The target is a DUF2019 domain-containing protein from Aurantimonadaceae, in a family whose name marks its function as unknown. The sequence shown may be one domain of it.

Target sequence: MSSLSLKHLDSATVEELLEDYIRVSLRQHDFSLDGDFHAFNATVPRQIALEAELKRRDGDQRRALLRLFDHPKMQVQLNAARATRSAAPEASRRKLQEIAESRYYPMAADAGMSLHAWDQGIWKPD

The modelled site combines helices and loops. One loop offers Asp70, His71, Pro72 and Lys73, so a negative charge, a ring, a nonpolar surface and a positive charge lie side by side. Helices add Ile22, Arg63, Leu66, Arg67, Ala91 and Ser102, and Tyr104 sits in another loop.

The binder is an antibody Fv. H: marks its heavy chain and L: its light chain, each numbered sequentially; residues without a prefix belong to the target.

Starting template: VH: QVQLQQSGPELVKPGASVKISCKASGYTFTEEFMNWVKQRPGQGLEWIGRINPENGITNYSEKFKGKATLTADKSSSTAYMHLSSLTSVDSAVYFCARSGSEGLLFPVLAYWGQGTSVTVSS VL: DILLTQSPAILSVSPGERVSLSCRASQSTLGDLHWYQQRTNGSPRPLIKYQKTLDSGIPSRFSGSGSGTDFTLNINSVESEDIADYFCQQLLFGLRTFGAGTKLELK

Here is the predicted structure of the unmutated complex.
């Protein structure tokens, strides 16, 4: 199945959005381990668009990303944990702490930075 | 076709240890958690823990910390569970089971081994 | 820790009966309650995922419902091949928990 069109995310089911979110995150996982930050950054607009569409859905369907907290790929876990900070702050914080303590770099460092930004008010709930 | 082939039955004395193997085929071993589950005769299922074969990170049920140790060998696509200080309550069938990562299957244990019977005889 | 309480422990039925099996969770979670079937001498297999979504190849006589802490597995018209143990399972905060199971048996 091809990736969802960015212009037509509003017609996708939540399940289709989650599946595309996983696909984006899997590419990011490989790029992160390879240190290919240009390729990683090229995927970020799609990630942001998927999160925005989930937020727009009734009841703020970013909460559906909680299902990804136990995905075997660390980048999937990390993306989901950050994306749920507003919709599920206690679960999100606990997961970010787990990732930061895992010592699985670079994702552990990214989780630690996310917690720091949260604690310092640099990142703010939306 | 995903297959999980477990090692054969074990008959052991109290206080001994056992190491059960689970050889995986039909998928990329490092891409999926491997889980272990205990089932005593006539009883339900107890989750023991899981290992991520890519990085060796483990999560254990509190009940099995100190009892079970999970490892994985990437080169042979084999997961292992070591059970220590065996007593009669450790007599059970032990399964390895793979969670999925395609779509939304990862919280479900989609593929199971055939089970390994461990009998601790006095 | 999450506790899953299944009831009844044993359910005796005749073919064609409609049955409901209960699973109660000690904590509420979003979309993470699943059901497994285990036939005699077999390994467990997934039946229903995320409260109500049938796994691939599962007959439509099976259905699931529930939210919050209370979940139900229904079999619309029991067939002899449905005689098995049924387990609910929850994954919450990295901890996977099974219920004690319901044994479905013939009268």
């Amino acid at each position: 199945m091809s990736s969802l069109s960015l212009k037509h995310l509003d017609s996708a089911t939540v399940e289709e959005l989650l599946e595309d979110y996983i696909r984006v995150s899997l590419r990011q996982h490989d790029f992160s381990l390879d240190g290919d930050f240009h390729a990683f950054n090229a995927t970020v607009p799609r990630q942001i668009a998927l999160e925005a569409e989930l937020k727009r859905r009734d009841g703020d369907q970013r909460r559906a990303l909680l299902r990804l907290f136990d995905h075997p790929k660390m980048q999937v876990q990390l993306n989901a944990a950050r994306a749920t900070r507003s919709a599920a702050p206690e679960a999100s914080r606990r997961k970010l702490q787990e990732i930061a303590e895992s010592r699985y770099y670079p994702m552990a460092a990214d989780a630690g930075m996310s917690l720091h930004a949260w604690d310092q008010g640099i990142w703010k709930p939306d | 076709q995903v297959q999980l082939q477990q090692s054969g039955p074990e008959l052991v004395k109290p206080g001994a240890s056992v190491k059960i193997s689970c050889k995986a085929s039909g998928y990329t071993f490092t891409e999926e958690f491997m889980n272990w589950v205990k089932q005593r005769p006539g009883q339900g299922l107890e989750w023991i823990g899981r290992i991520n074969p890519e990085n060796g990170i483990t999560n254990y049920s509190e009940k099995f910390k100190g009892k079970a140790t999970l490892t994985a060998d990437k080169s042979s696509s084999t997961a292992y569970m070591h059970l220590s200080s065996l007593t009669s309550v450790d007599s059970a069938v032990y399964f390895c089971a793979r969670s999925g990562s395609e779509g939304l299957l990862f919280p479900v244990l989609a593929y199971w081994g055939q089970g390994t019977s461990v009998t601790v005889s006095s | 820790d999450i506790l899953l309480t299944q009831s009844p422990a044993i359910l005796s039925v005749s073919p064609g009966e409609r049955v409901s099996l209960s699973c109660r969770a000690s904590q509420s979670t979003l979309g993470d309650l699943h059901w497994y079937q285990q036939r005699t001498n077999g390994s467990p297999r997934p039946l229903i995922k995320y409260q109500k979504t049938l796994d691939s190849g599962i007959p439509s006589r099976f259905s699931g419902s529930g939210s919050g802490t209370d979940f139900t597995l229904n079999i619309n018209s029991v067939e002899s091949e449905d005689i098995a143990d049924y387990f609910c399972q929850q994954l919450l905060f990295g901890l996977r928990t099974f219920g004690a199971g319901t044994k479905l048996e013939l009268k």

In its model, H:Arg50 pairs with Asp70 and H:Glu54 with Lys73, while H:Phe33 and H:Phe106 cover His71 and Pro72. Every structure and binding effect described here is calculated by computer; none has been measured in a laboratory.

## Design 1: CDR-L1

What happens to predicted binding when the template takes L:p.Asp32Pro?

Result: The mutation is predicted to be highly damaging, and the template stays unchanged. L:Asp32 has no steady target contact in the model, and L:Pro32 gets no reliable placement. Lost contacts therefore don't explain the result; proline's rigid backbone may disturb the loop.

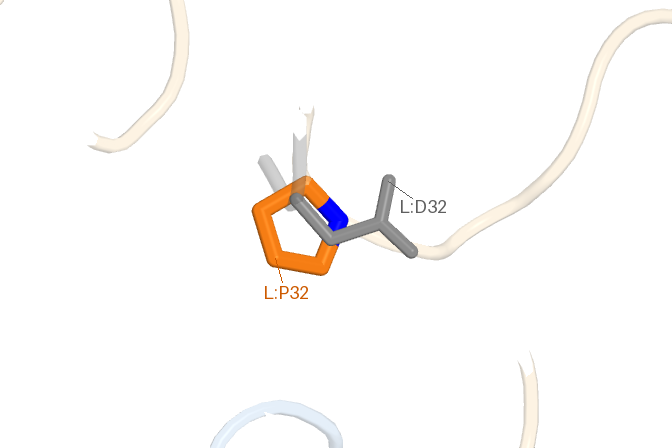
L:p.Asp32Pro laid onto the earlier design's pose, old side chain gray and new one orange; target residues are drawn in blue, but none is close enough here. In every panel, a dashed line is a polar contact in that particular model; a bond that most other predictions lack is treated as absent in the text.

## Design 2: CDR-L3

How does the template respond to L:p.Leu91Asp?

Result: This mutation is computed to be unfavorable, so the template is kept. L:Leu91 rests against Asp70, whereas the model cannot settle where L:Asp91 goes. A second acid beside Asp70 probably brings repulsion.

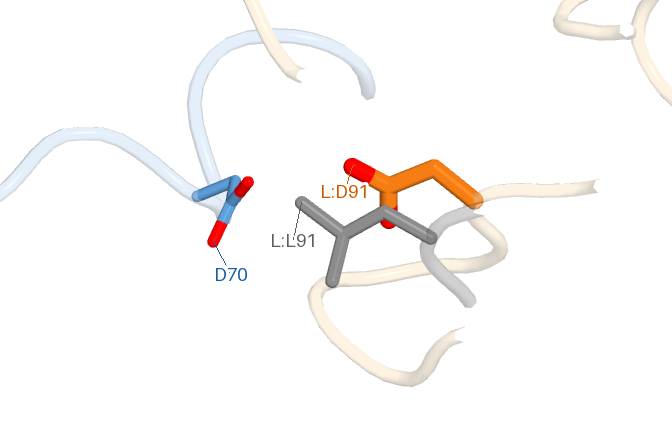
Close-up of L:p.Leu91Asp with target residue Asp70.

## Design 3: CDR-H2 and CDR-H3

What is the joint effect of H:p.Glu54Pro + H:p.Phe106Tyr?

Result: Together they are predicted to be severely damaging, and the template does not change. H:Glu54 forms a salt bridge with Lys73, and H:Phe106 lies against His71 and Pro72; neither replacement is placed with confidence. Proline cannot supply the lost charge, which may matter, but the pair leaves each mutation's share unknown.

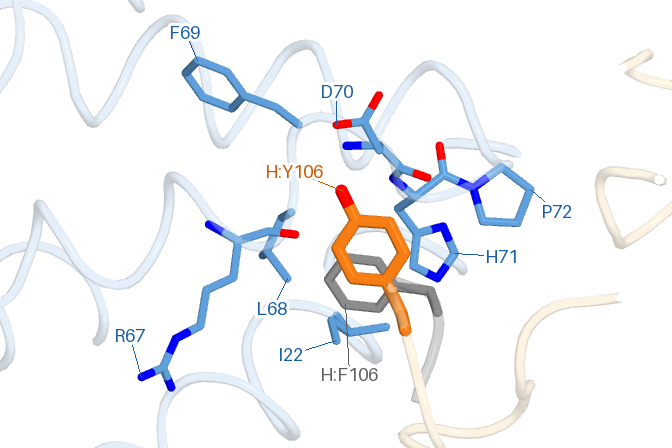
H:p.Phe106Tyr laid onto the earlier design's pose, with target residues including Arg67, Asp70, His71 and Pro72.

## Design 4: CDR-H3

Can H:p.Gly103Glu improve the template?

Result: It is computed to be strongly unfavorable; the template remains as it was. H:Gly103 only grazes Glu19, and the pose of H:Glu103 is uncertain. Adding an acid near Glu19 likely sets like charges against each other.

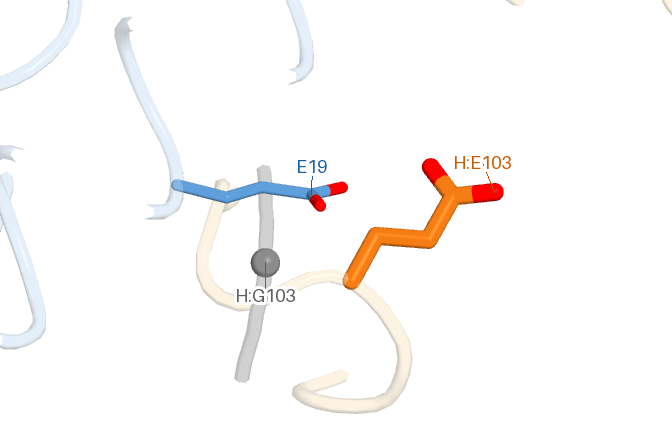
Close-up of H:p.Gly103Glu with target residue Glu19.

## Design 5: CDR-H2

What does H:p.Ile57Asn do?

Result: A large loss is predicted, making the mutation highly damaging, and the template is retained. H:Ile57 packs against Ser102 and Tyr104, while H:Asn57 has no dependable pose. The polar amide probably replaces isoleucine's nonpolar packing poorly.

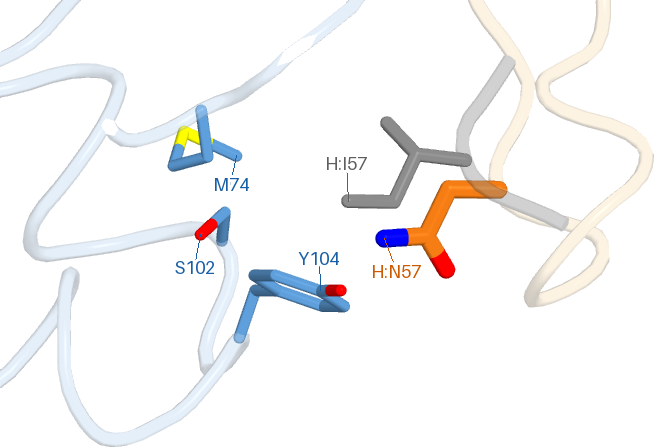
H:p.Ile57Asn laid onto the earlier design's pose, with target residues Met74, Ser102 and Tyr104.

## Design 6: CDR-H1

What follows from H:p.Glu32Tyr?

Result: The mutation is predicted to be highly advantageous and becomes part of the template. H:Glu32 has no steady target contact; H:Tyr32 lightly touches Pro72. Elsewhere, H:Glu54 now also packs on Tyr104 and the backbone of L:Phe93 hydrogen-bonds to Asp70, while H:Ile57 loses its packing on Tyr104 and L:Tyr50 its packing on Arg67. An aromatic ring may suit Pro72 better than a charge, but so light a touch explains little of so large a gain.

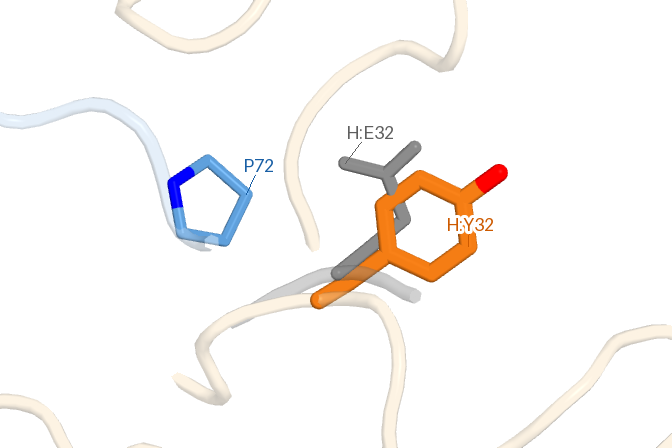
Close-up of H:p.Glu32Tyr with target residue Pro72.

## Design 7: CDR-H2

How does the new template fare with H:p.Asn55Asp?

Result: It fares far worse: the mutation is computed to be strongly unfavorable and is not carried forward. H:Asn55 packs on Tyr104, and H:Asp55 is not confidently placed. The two side chains are nearly the same size, so the added negative charge is the likelier problem, although the contacts show no direct clash of charges.

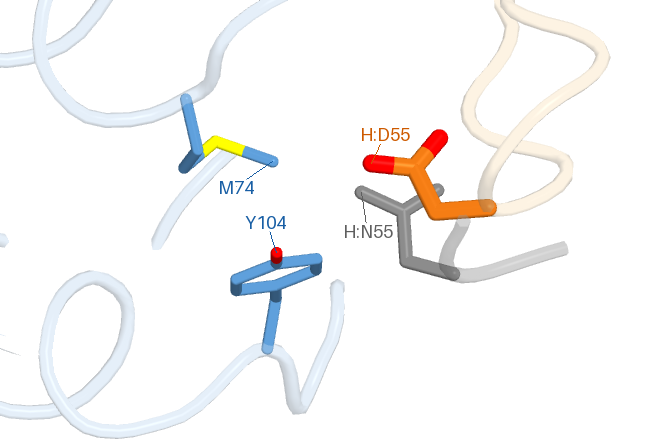
Close-up of H:p.Asn55Asp with target residues Met74 and Tyr104.

## Design 8: CDR-H1, H2, H3 and L3

What do H:p.Phe33Tyr + H:p.Arg50Asn + H:p.Leu104Ile + L:p.Phe93Thr do as a set?

Result: The set is predicted to be severely damaging, and the template stands. Before the change, H:Phe33 covers His71 and Pro72, H:Arg50 pairs with Asp70, H:Leu104 packs on Leu18, Glu19 and Ile22, and L:Phe93 packs on Leu66, Phe69 and Ala91. None of the four replacements has a trustworthy pose. Losing the positive charge opposite Asp70 is a plausible contributor, but the mutations cannot be separated.

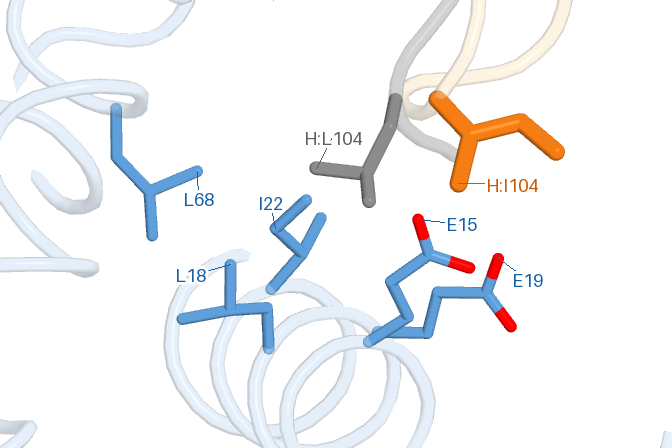
H:p.Leu104Ile laid onto the earlier design's pose, with target residues including Leu18, Glu19 and Ile22.

## Design 9: CDR-L1 and CDR-L3

What is the effect of L:p.Leu30Ile + L:p.Leu92Glu?

Result: The pair is computed to be favorable and enters the template. Yet the listed contacts hardly move: residue L:30 packs on Leu66 before and after, and residue L:92 just brushes Asp70 in both models. The contacts don't account for the gain, nor show which mutation brings it.

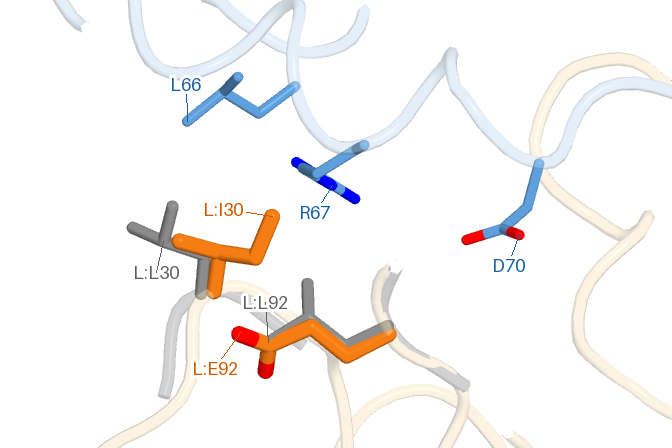
Close-up of L:p.Leu30Ile + L:p.Leu92Glu with target residues Leu66, Arg67 and Asp70.

## Design 10: CDR-H2, H3 and L2

Does the template accept H:p.Asn52His + H:p.Gly103Asp + H:p.Phe106Ile + L:p.Tyr50Pro?

Result: No; the combination is predicted to be highly damaging and is dropped. The side chain of H:Asn52 hydrogen-bonds to the backbone of Pro72, H:Gly103 skims Glu19 and Ile22, H:Phe106 packs on Leu68, Asp70, His71 and Pro72, and L:Tyr50 lightly meets Arg67. All four new residues lack a confident placement. Losing the ring of H:Phe106 may contribute, though the data cannot single it out.

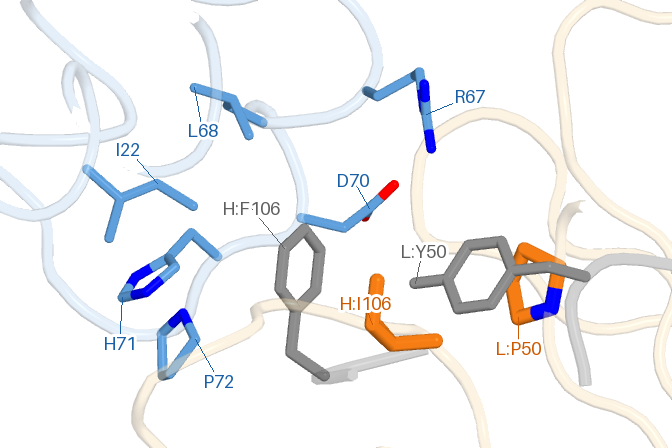
H:p.Phe106Ile and L:p.Tyr50Pro laid onto the earlier design's pose, with target residues including Arg67, Asp70, His71 and Pro72.

## Design 11: CDR-H1, H3 and L3

What happens with H:p.Glu31Trp + H:p.Phe33Tyr + H:p.Gly103Tyr + L:p.Gly94Tyr?

Result: The four together are computed to be strongly unfavorable, leaving the template as it is. H:Glu31 pairs with Lys73, H:Phe33 packs on His71 and Pro72, H:Gly103 barely reaches Glu19 and Ile22, and the backbone of L:Gly94 hydrogen-bonds to Asp70. The model finds no reliable position for the replacements. Tryptophan cannot keep the charge pairing with Lys73, one possible cause among four.

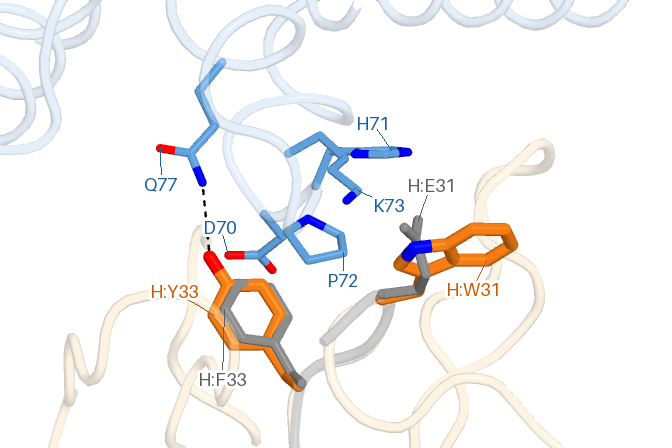
Close-up of H:p.Phe33Tyr and H:p.Glu31Trp with target residues Asp70, His71, Pro72, Lys73 and Gln77.

## Design 12: CDR-H2

How is H:p.Ile57His predicted to behave?

Result: It is predicted to be damaging, and the template is kept. Here the new residue does have a defined contact: H:Ile57 packs on Ser102, whereas H:His57 packs on Glu98. The more polar ring probably fits this spot less well than a nonpolar side chain.

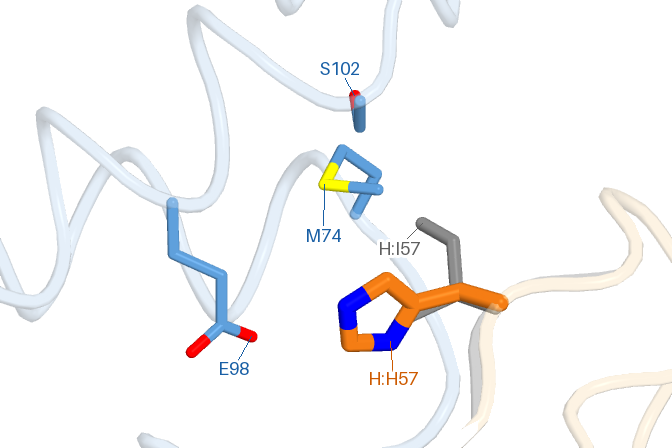
Close-up of H:p.Ile57His with target residues Met74, Glu98 and Ser102.

## Design 13: CDR-H1

What does H:p.Phe33Arg change?

Result: Computed binding drops sharply; the mutation is strongly unfavorable and the template holds. H:Phe33 packs on His71 and Pro72, while H:Arg33 cannot be placed with confidence. A charged chain likely makes a poor substitute for an aromatic ring here.

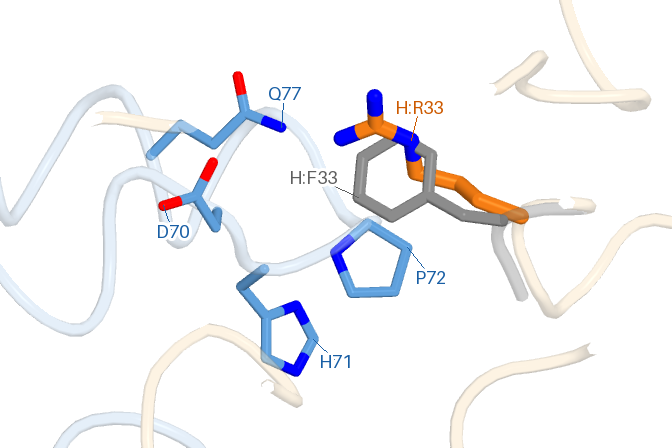
H:p.Phe33Arg laid onto the earlier design's pose, with target residues Asp70, His71, Pro72 and Gln77.

## Design 14: CDR-H1, H3 and L3

What comes of H:p.Glu31Asp + H:p.Phe33Tyr + H:p.Gly103Pro + L:p.Phe93Met?

Result: As a group they are predicted to be advantageous, and all four join the template. H:Asp31 keeps the salt bridge with Lys73 and also packs on it. H:Tyr33 still covers His71 and Pro72 and adds a hydrogen bond to Gln77. H:Pro103 packs on Met1 and Ile22, where H:Gly103 had only slight contact. L:Met93 trades packing on Leu66, Phe69 and Ala91 for Phe69 and Arg94, keeping its backbone hydrogen bond to Asp70, and L:Tyr50 packs on Arg67 again. Preserved charge and added contacts may both help, but no single mutation can take the credit.

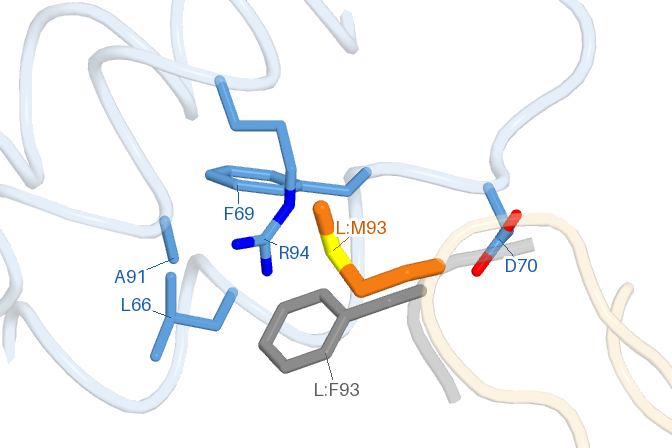
Close-up of L:p.Phe93Met with target residues Leu66, Phe69, Asp70, Ala91 and Arg94.

## Design 15: CDR-H1, H2, L1 and L3

How does the template take H:p.Asp31Asn + H:p.Asn55Phe + L:p.Ile30Leu + L:p.Gly94Leu?

Result: The combination is computed to be strongly unfavorable and goes no further. H:Asp31 pairs with Lys73, H:Asn55 packs on Tyr104, L:Ile30 packs on Leu66, and the backbone of L:Gly94 hydrogen-bonds to Asp70. No replacement has a confident pose. Asparagine lacks the charge that pairs with Lys73, a likely but unisolated contributor.

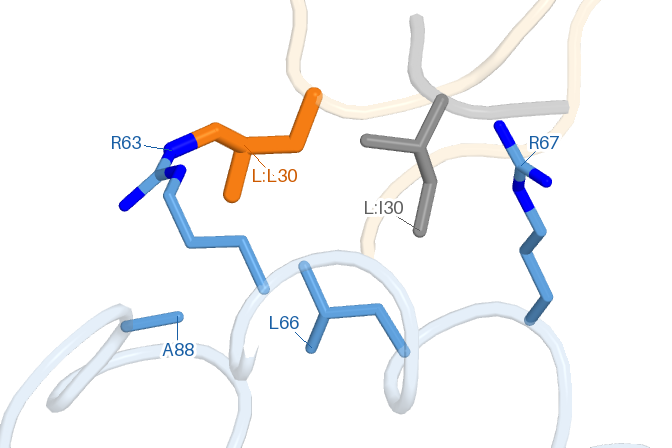
Close-up of L:p.Ile30Leu with target residues Arg63, Leu66, Arg67 and Ala88.

## Design 16: CDR-L1

In the current template, what does L:p.Asp32Pro do?

Result: The mutation is predicted to be highly damaging, and the template is unchanged. L:Asp32 now forms a salt bridge with Arg67, and L:Pro32 has no steady target contact. The interface also shifts: H:Pro103 loses Ile22, H:Leu104 loses Glu19 and H:Phe106 loses Leu68, while H:Tyr33 gains a hydrogen bond to the backbone of Asp70, H:Leu105 packs on Arg67 and L:Met93 packs on Asp70. Those gains apparently don't offset the losses, which include a charge pair proline cannot make.

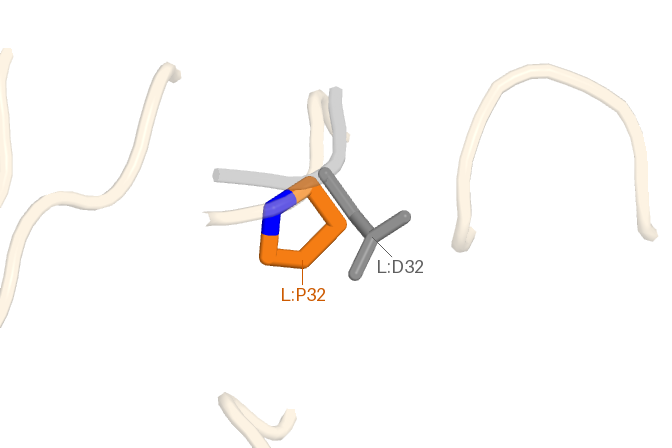
L:p.Asp32Pro shown with the old binder laid onto the new pose; no target residue is close enough to be drawn.

## What this target wants from a binder

The best design overall is the template set by Design 14, computed to be far more favorable than the start.

Final sequence: VH: QVQLQQSGPELVKPGASVKISCKASGYTFTDYYMNWVKQRPGQGLEWIGRINPENGITNYSEKFKGKATLTADKSSSTAYMHLSSLTSVDSAVYFCARSGSEPLLFPVLAYWGQGTSVTVSS VL: DILLTQSPAILSVSPGERVSLSCRASQSTIGDLHWYQQRTNGSPRPLIKYQKTLDSGIPSRFSGSGSGTDFTLNINSVESEDIADYFCQQLEMGLRTFGAGTKLELK

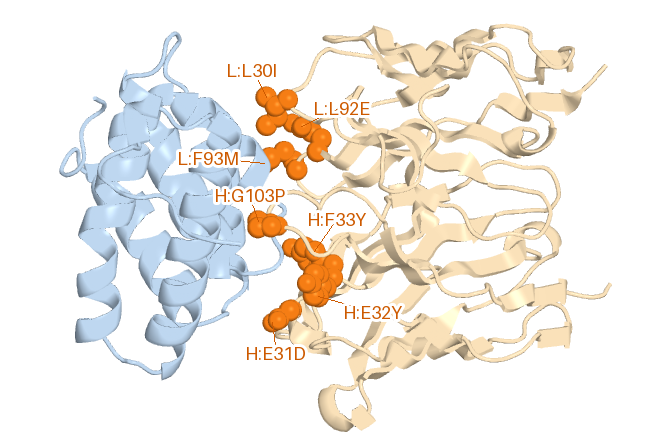
The whole final complex, target pale blue and binder pale orange, with side chains that differ from the start as orange spheres.

The predictions favor matching charges across the interface: acids at H:31 and H:54 facing Lys73, H:Arg50 facing Asp70, and L:Asp32 facing Arg67. Proline at L:32 is computed to be strongly unfavorable in both templates tested. Losses of charge at H:31, H:50 and H:54 appear only in combinations, so their individual costs remain uncertain.

Around His71 and Pro72, they favor an aromatic side chain at H:33, where arginine alone is damaging, and tyrosine rather than glutamate at H:32. H:Phe106 also belongs to this surface, but its replacements were never tested alone. The hydrogen bond from H:Asn52 to the backbone of Pro72 looks worth keeping, with the same caveat.

Nonpolar side chains are favored at H:57 and L:91: asparagine and histidine at the first, and aspartate at the second, are each unfavorable alone. H:55 favors asparagine over aspartate. At H:103, glutamate should be avoided near Glu19, while proline appears in a favorable group. Leucine or isoleucine at L:30 can pack on Leu66, and L:Gly94 is best left alone until its replacements are tested singly.